# A minibinder against Helicobacter pylori UbiX

The target was the flavin prenyltransferase UbiX from Helicobacter pylori.

Target sequence: MKLVLGISGASGIPLALRFLEKLPKEIEVFVVASKNAHVVALEESNINLKNAMKDLRPSGTFFNEQDIHASIASGSYGIHKMAIIPASMDMVAKIAHGFGGDLISRSASVMLKEKRPLLIAPREMPLSAIMLENLLKLSHSNAIIAPPMMTYYTQSKTLEAMQDFLVGKWFDSLGIENDLYPRWGMN

Starting binder sequence: SDDEDLEDLEGLTPDELEYERLVRKLERRMAEHGPGYDSEENKEIINELAKAESRIWAKENGIKLDVDAHFAELDADDDDN

A model of the two together, with the target as the first chain:
């Protein structure tokens, strides 16, 4: 199975890293972080994103966002699943309007065209009307809109447990088996 | 495409206007040469687009950011010489 992880410049870079860390090892992962994602990671979280990704997933393949002719931008390469975590307002707008000027938006447009799973984790608070309209358009194009929303019904008391819940819900949406959080009604 | 309200450009900051200008420039070039057209000019436009987006993000979050320095560091790391 081939999965693309796109990381764009919005709050929540550590969630992308947790997703990458917890992704089943048998999944072949391709990662594209925008230049803005690298900036956000450093300035908001004091994370060298390039080093963190390589440490967490040495077997991963890493692309520059400007490599718009990379293999993952081709429908015939056969990417099975894609997630964009976090998805910035600008990334959501570009995908909703079919702009493929960077590798993340181009790869996402391929997933929509090929009717393959595309998960989008938008991060903006408050949500603008423009963002909501674009998210609605993407939902109508069969994208999975899965913002990072907190929950308290698991009674999680750590940031790690909250991250695992969110990543686990994203894996569920992508049809990826996991045990990252307690499931309702299971014992 | 042409259903977009051009008045959405009103009230944009200088960085937001530069972002939109670069997007439209790239769109025209892709329409003229095809979406797969690869040139140093397109790479340069895409790089400037990313810088404009970063300036918008920094201003929105109240962060002082030297975008040119950060991007220069990222480009040096990719060069791996």
């Amino acid at each position: 199975m081939k999965l693309v992880l796109g990381i764009s410049g919005a709050s929540g870079i550590p969630l992308a890293l947790r997703f990458l860390e917890k992704l089943p090892k048998e999944i072949e992962v391709f990662v594209v972080a925008s230049k803005n994602a690298h900036v956000v990671a450093l300035e908001e979280s004091n994370i060298n994103l390039k080093n963190a990704m390589k440490d967490l997933r040495p077997s991963g393949t890493f692309f520059n966002e400007q490599d718009i002719h990379a293999s993952i931008a081709s429908g015939s390469y056969g990417i099975h699943k894609m997630a964009i975590i976090p998805a910035s307002m600008d990334m959501v707008a570009k995908i909703a309007h079919g702009f493929g000027g960077d590798l993340i938006s181009r790869s996402a447009s391929v997933m929509l065209k090929e009717k393959r799973p595309l998960l989008i984790a938008p991060r903006e608070m408050p949500l603008s009307a423009i963002m909501l309209e674009n998210l609605l358009k993407l939902s109508h194009s069969n994208a999975i809109i899965a913002p990072p929303m907190m929950t308290y019904y698991t009674q999680s008391k750590t940031l790690e447990a909250m991250q695992d819940f969110l990543v686990g819900k994203w894996f569920d949406s992508l049809g990826i088996e996991n045990d990252l959080y307690p499931r309702w009604g299971m014992n | 495409s042409d259903d977009e309200d051009l008045e959405d450009l009103e009230g944009l900051t200088p960085d937001e206007l530069e972002y939109e200008r670069l997007v439209r420039k790239l769109e025209r070039r892709m329409a003229e040469h095809g979406p797969g057209y690869d040139s140093e000019e397109n790479k340069e436009i895409i790089n400037e687009l990313a810088k404009a987006e970063s300036r918008i993000w920094a201003k929105e979050n109240g962060i002082k950011l030297d975008v040119d320095a950060h991007f220069a560091e990222l480009d040096a790391d990719d060069d791996d010489n």

Every structure and binding outcome described here was predicted by computation, and none was measured.

## Binder helices 3 and 4

The first trial made the mutation H70L in helix 4 of the binder. The starting design had no reliable placement on the target, so the histidine had no identifiable partners. The H70L variant was predicted to perform worse than the start, which remained the incumbent. It could not be placed reliably either, leaving no contacts to explain the difference.

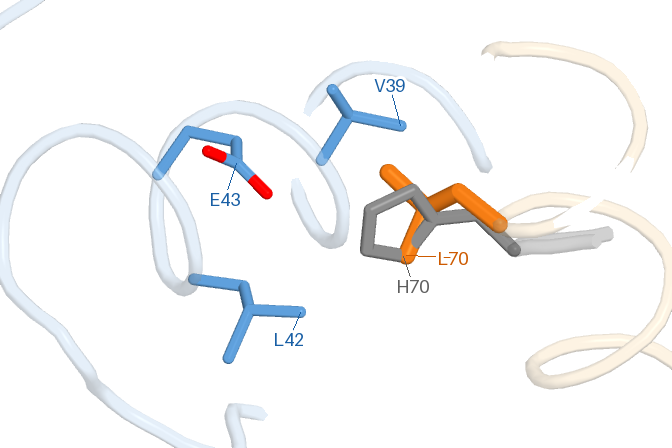
Binder mutation H70L near target V39, L42 and E43, with the old side chain in gray, the new one in orange and target residues in blue. In every panel, a dashed line is a polar contact in that particular model; the description keeps to bonds found in a majority of the models.

The second trial changed the same histidine to phenylalanine. Compared with the incumbent, H70F produced slightly tighter predicted binding and was carried forward. The binder now had a credible pose, with F70 resting against target H38, V39 and L42. A broad, nonpolar ring probably covered this helical patch better than the more polar histidine or the branched leucine.

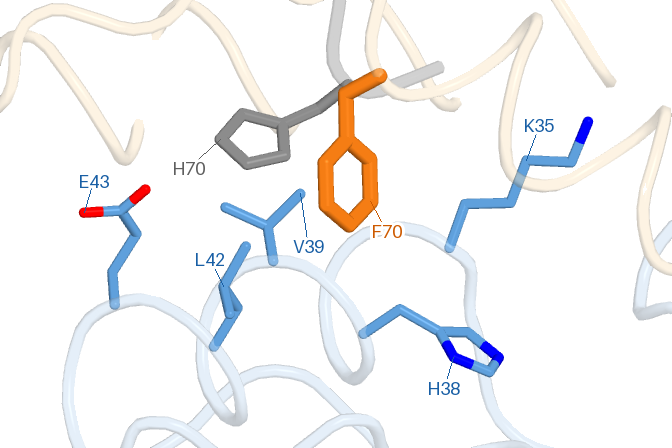
Binder mutation H70F beside target K35, H38, V39, L42 and E43.

Farther along helix 4, D77W replaced an aspartate that lay against target K50. Predicted affinity turned out lower, and the mutation was dropped. The pose became uncertain again. A small acidic residue may have suited the neighborhood of that lysine better than a bulky, uncharged indole.

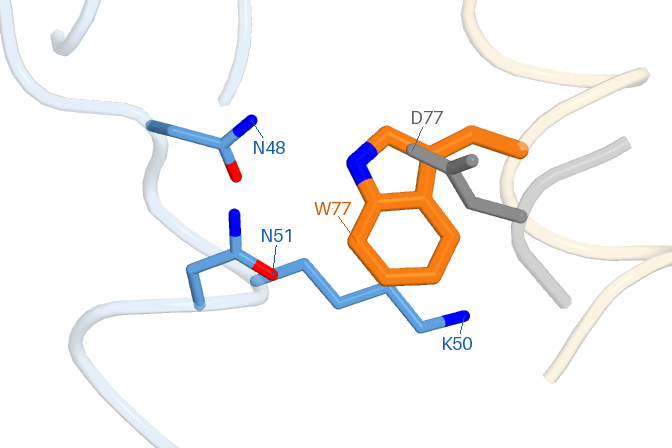
Binder mutation D77W with target N48, K50 and N51.

In helix 3, S54M removed a serine that hydrogen-bonded to target N36. Per the model, it probably left recognition intact, and the incumbent stayed. The methionine touched target N36, V39 and V40, and binder L49 and E53 reached target D90 and M89, respectively. However, binder W57 lost target V39, and binder F70 lost both H38 and V39, so gains and losses may have cancelled.

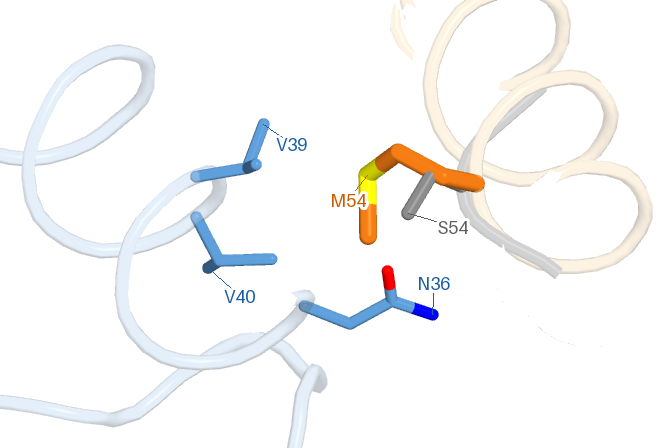
Binder mutation S54M with target N36, V39 and V40, the old binder laid onto the new pose.

Back in helix 4, L74N replaced a leucine that contacted target K35 and H38 while its backbone hydrogen-bonded to target K50. The variant was predicted to perform worse than the incumbent and was set aside. No dependable pose remained, suggesting that a short polar amide could not supply the packing that leucine had provided.

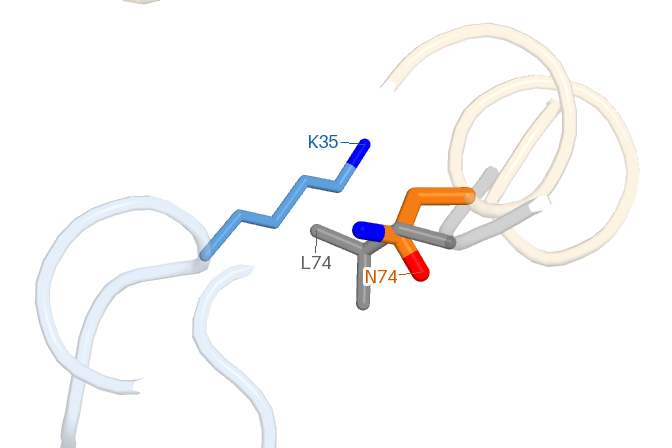
Binder mutation L74N with target K35, the old binder laid onto the new pose.

## Target F99 and K35

V23K, in binder helix 2, changed a valine that rested on F99 in a target loop. It produced tighter modelled binding and joined H70F in the incumbent. The lysine rested on F99 too, so the contacts did not explain the gain. Lysine generally favors helices more than valine does and tolerates solvent better, and either property might have helped.

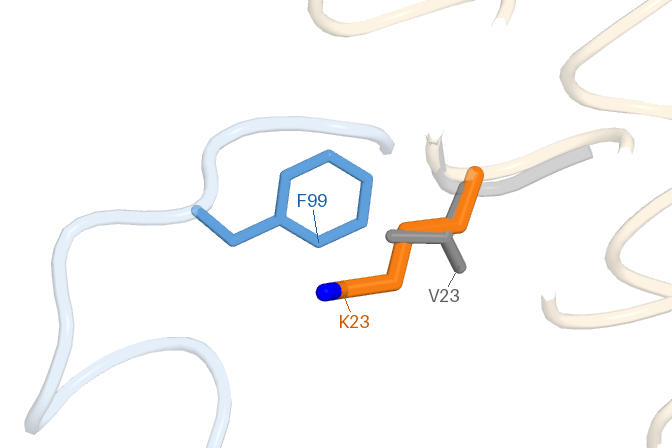
Binder mutation V23K beside target F99.

F71Y added a hydroxyl to a helix 4 ring that leaned on target K35. Computed affinity was essentially unchanged, and F71 was retained. The tyrosine kept the K35 contact, while target N36 exchanged its contact with binder W57 for one with binder E53. The hydroxyl apparently found no useful partner.

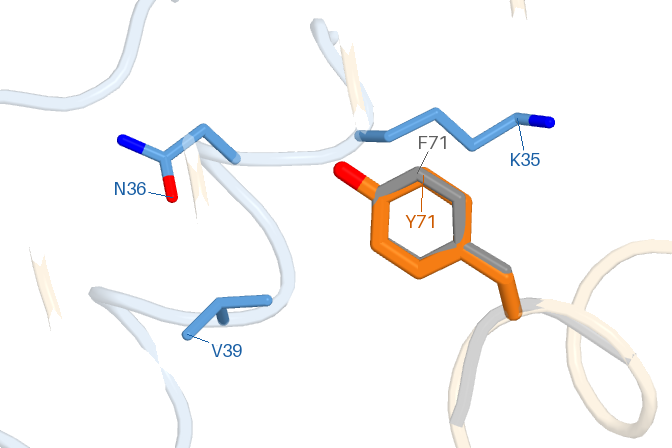
Binder mutation F71Y with target K35, N36 and V39.

A50G removed a helix 3 methyl group that also sat against target K35. According to the model, it probably enhanced recognition, and the incumbent became V23K+A50G+H70F. The glycine only grazed target K35 and E65, but binder N47 and K51 now met K35, and binder I46 met E65. Binder K23 lost target F99, binder L74 lost K35, and binder S54 lost its hydrogen bond to the target N36 side chain. Removing the methyl may have let neighboring residues settle around K35, outweighing glycine's usual cost to a helix.

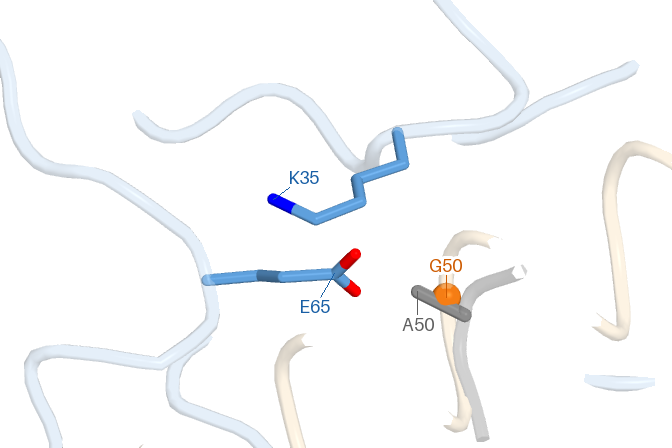
Binder mutation A50G with target K35 and E65.

## The target helix from N36 to L42

L74Y replaced the binder leucine that now lay against target H38 and K50, its backbone still bonded to K50. The variant was predicted to perform on par with the incumbent and was not adopted. Tyrosine preserved those contacts and added hydrogen bonds to target H38 and N48 and to the backbone of target L49 and K50, although binder F70 lost H38. The new bonds may only have repaid the cost of taking polar groups out of water.

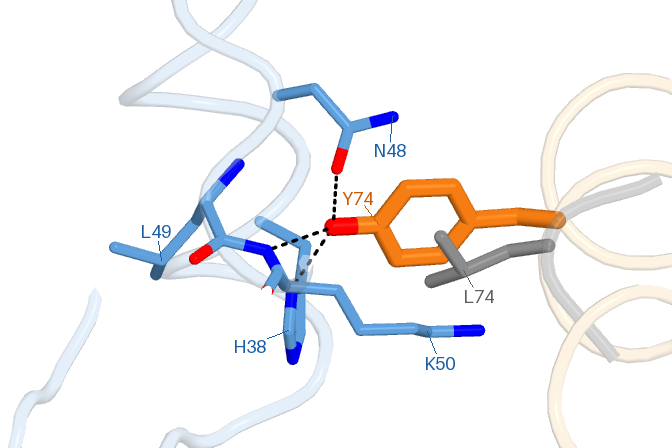
Binder mutation L74Y with target H38, N48, L49 and K50.

F71V shortened a binder side chain that by now touched target K35 and V39. It produced equivalent predicted binding, and the incumbent stood. Valine kept only K35, and among other shifts the backbone of binder G36 and D38 gained hydrogen bonds to target H69. With both tyrosine and valine tolerated, position 71 seemed to have no strict requirement for size or aromaticity.

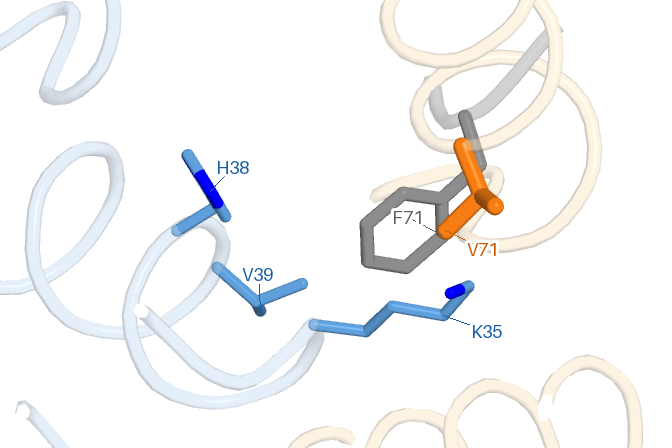
Binder mutation F71V with target K35, H38 and V39.

At the adjacent binder position, F70L removed the ring spanning target H38, V39 and L42. Predicted affinity turned out far lower, so F70 stayed. Leucine reached only V39. Elsewhere, binder I46 lost target I68 and D102 and binder N47 lost its packing against target K35, although binder Y19 gained a hydrogen bond to target K94. Together with the first two trials, this suggested that the ring's shape mattered and that hydrophobicity alone was insufficient.

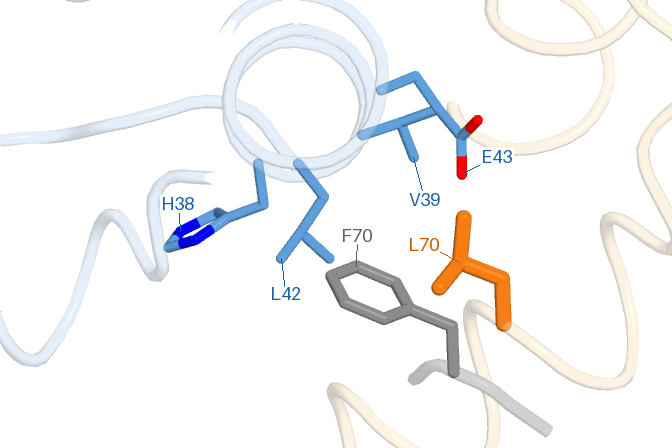
Binder mutation F70L with target H38, V39, L42 and E43.

S54M was then tried on the current incumbent, where the serine touched target N36 and hydrogen-bonded to its backbone. Per the model, it probably impaired recognition severely, and it was discarded. The binder could no longer be placed with confidence. The same mutation had been neutral before V23K and A50G, so its effect depended on the background. Perhaps the repacking around binder G50 left no room for methionine, though no variant separated the influence of those two mutations.

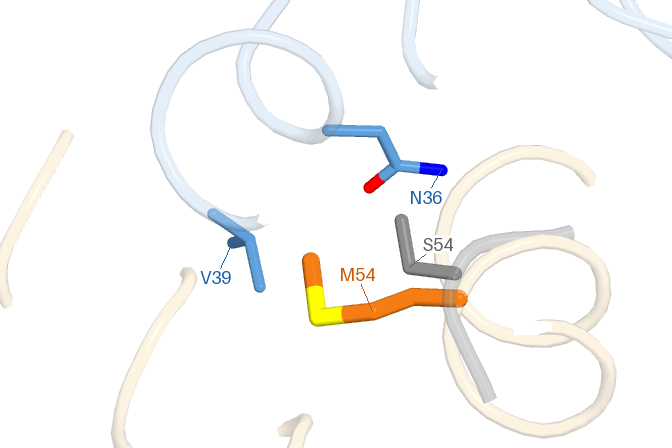
Binder mutation S54M with target N36 and V39, the old binder laid onto the new pose.

## The target loops around H69 and G101

D38N removed the charge from a binder loop residue that touched target H69. Computed affinity was about the same, and the aspartate was kept. Asparagine maintained the contact, and the backbone of binder residues 36 to 38 formed hydrogen bonds to H69, while binder I46 lost target E65. The negative charge appeared dispensable.

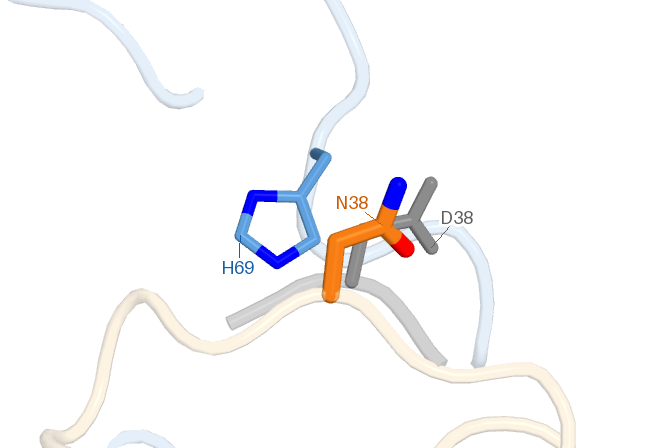
Binder mutation D38N beside target H69.

I46K, in binder helix 3, replaced an isoleucine nestled among target E65, Q66, I68, G101 and D102. The variant was predicted to perform far worse than the incumbent and was rejected. It had no reliable pose. Despite its two acidic residues, this site probably called for compact nonpolar packing, and partly burying a lysine's charge there may have been costly.

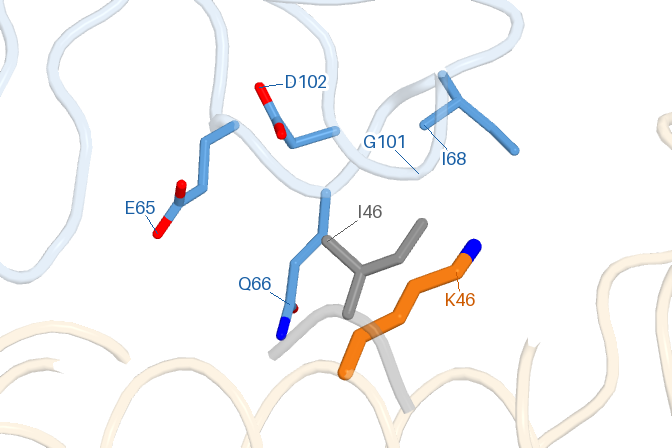
Binder mutation I46K with target E65, Q66, I68, G101 and D102.

## The surface around target V40

W57S replaced a binder tryptophan in helix 3 that lay across target N36, V39, V40 and E43. It produced far looser predicted binding, and W57 was retained. The pose became uncertain, plausibly because serine was too small and polar to cover the two valines.

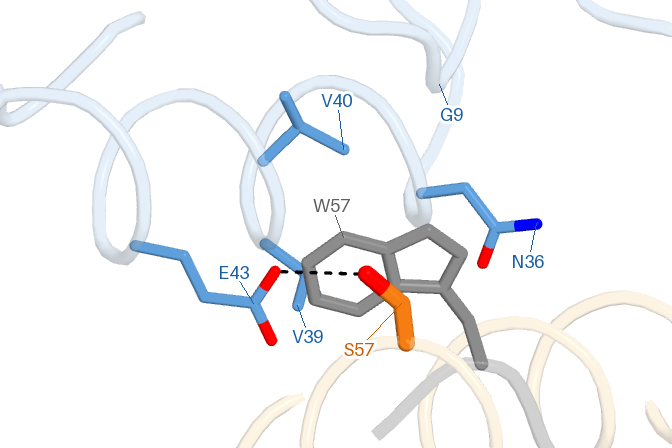
Binder mutation W57S with target G9, N36, V39, V40 and E43.

W57F exchanged the same tryptophan for a smaller aromatic residue. In the model, it probably left recognition intact, and the incumbent was unchanged. Phenylalanine still covered target N36, V39 and V40, though not E43, and shifts elsewhere included a salt bridge from binder D38 to target R106. Set beside W57S, this suggested that a sizable nonpolar face mattered more than the indole itself.

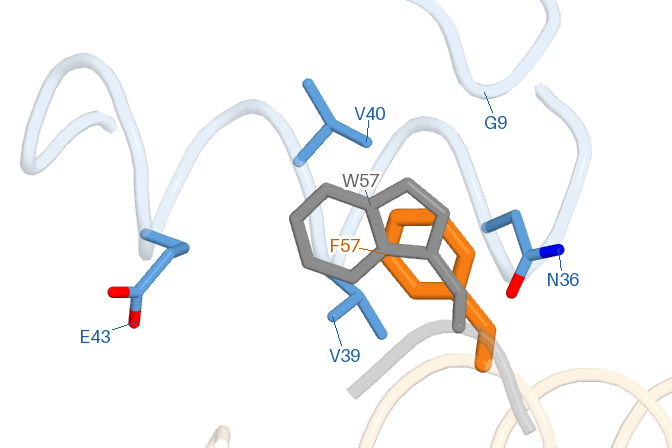
Binder mutation W57F with target G9, N36, V39, V40 and E43.

## The interface as a whole

The best design was V23K+A50G+H70F. It was predicted to bind far better than the start, with moderate confidence in the modelled interface.

Final binder sequence: SDDEDLEDLEGLTPDELEYERLKRKLERRMAEHGPGYDSEENKEIINELGKAESRIWAKENGIKLDVDAFFAELDADDDDN

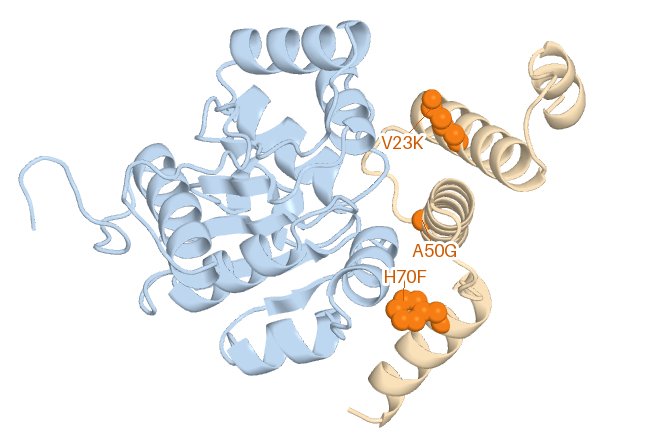
The final complex, with the target in pale blue, the binder in pale orange and side chains that differ from the start as orange spheres.

The predictions favored a binder that covered both the target helix around V39 and the target loops around I68 and G101. On the helix, they favored phenylalanine at binder position 70 and either tryptophan or phenylalanine at 57. On the loops, they favored nonpolar isoleucine at binder position 46. Binder L26 and M30 also lay against target F99 and G101, but were never varied.

Around these anchors, the model preferred a binder with glycine at 50, lysine at 23 and, in that background, a small serine at 54. It accepted leucine or tyrosine at 74, phenylalanine, tyrosine or valine at 71, and aspartate or asparagine at 38. It disfavored leucine at 70, lysine at 46, short polar residues at 57 or 74, and tryptophan at 77. Extra hydrogen bonds were no guarantee of tighter predicted binding.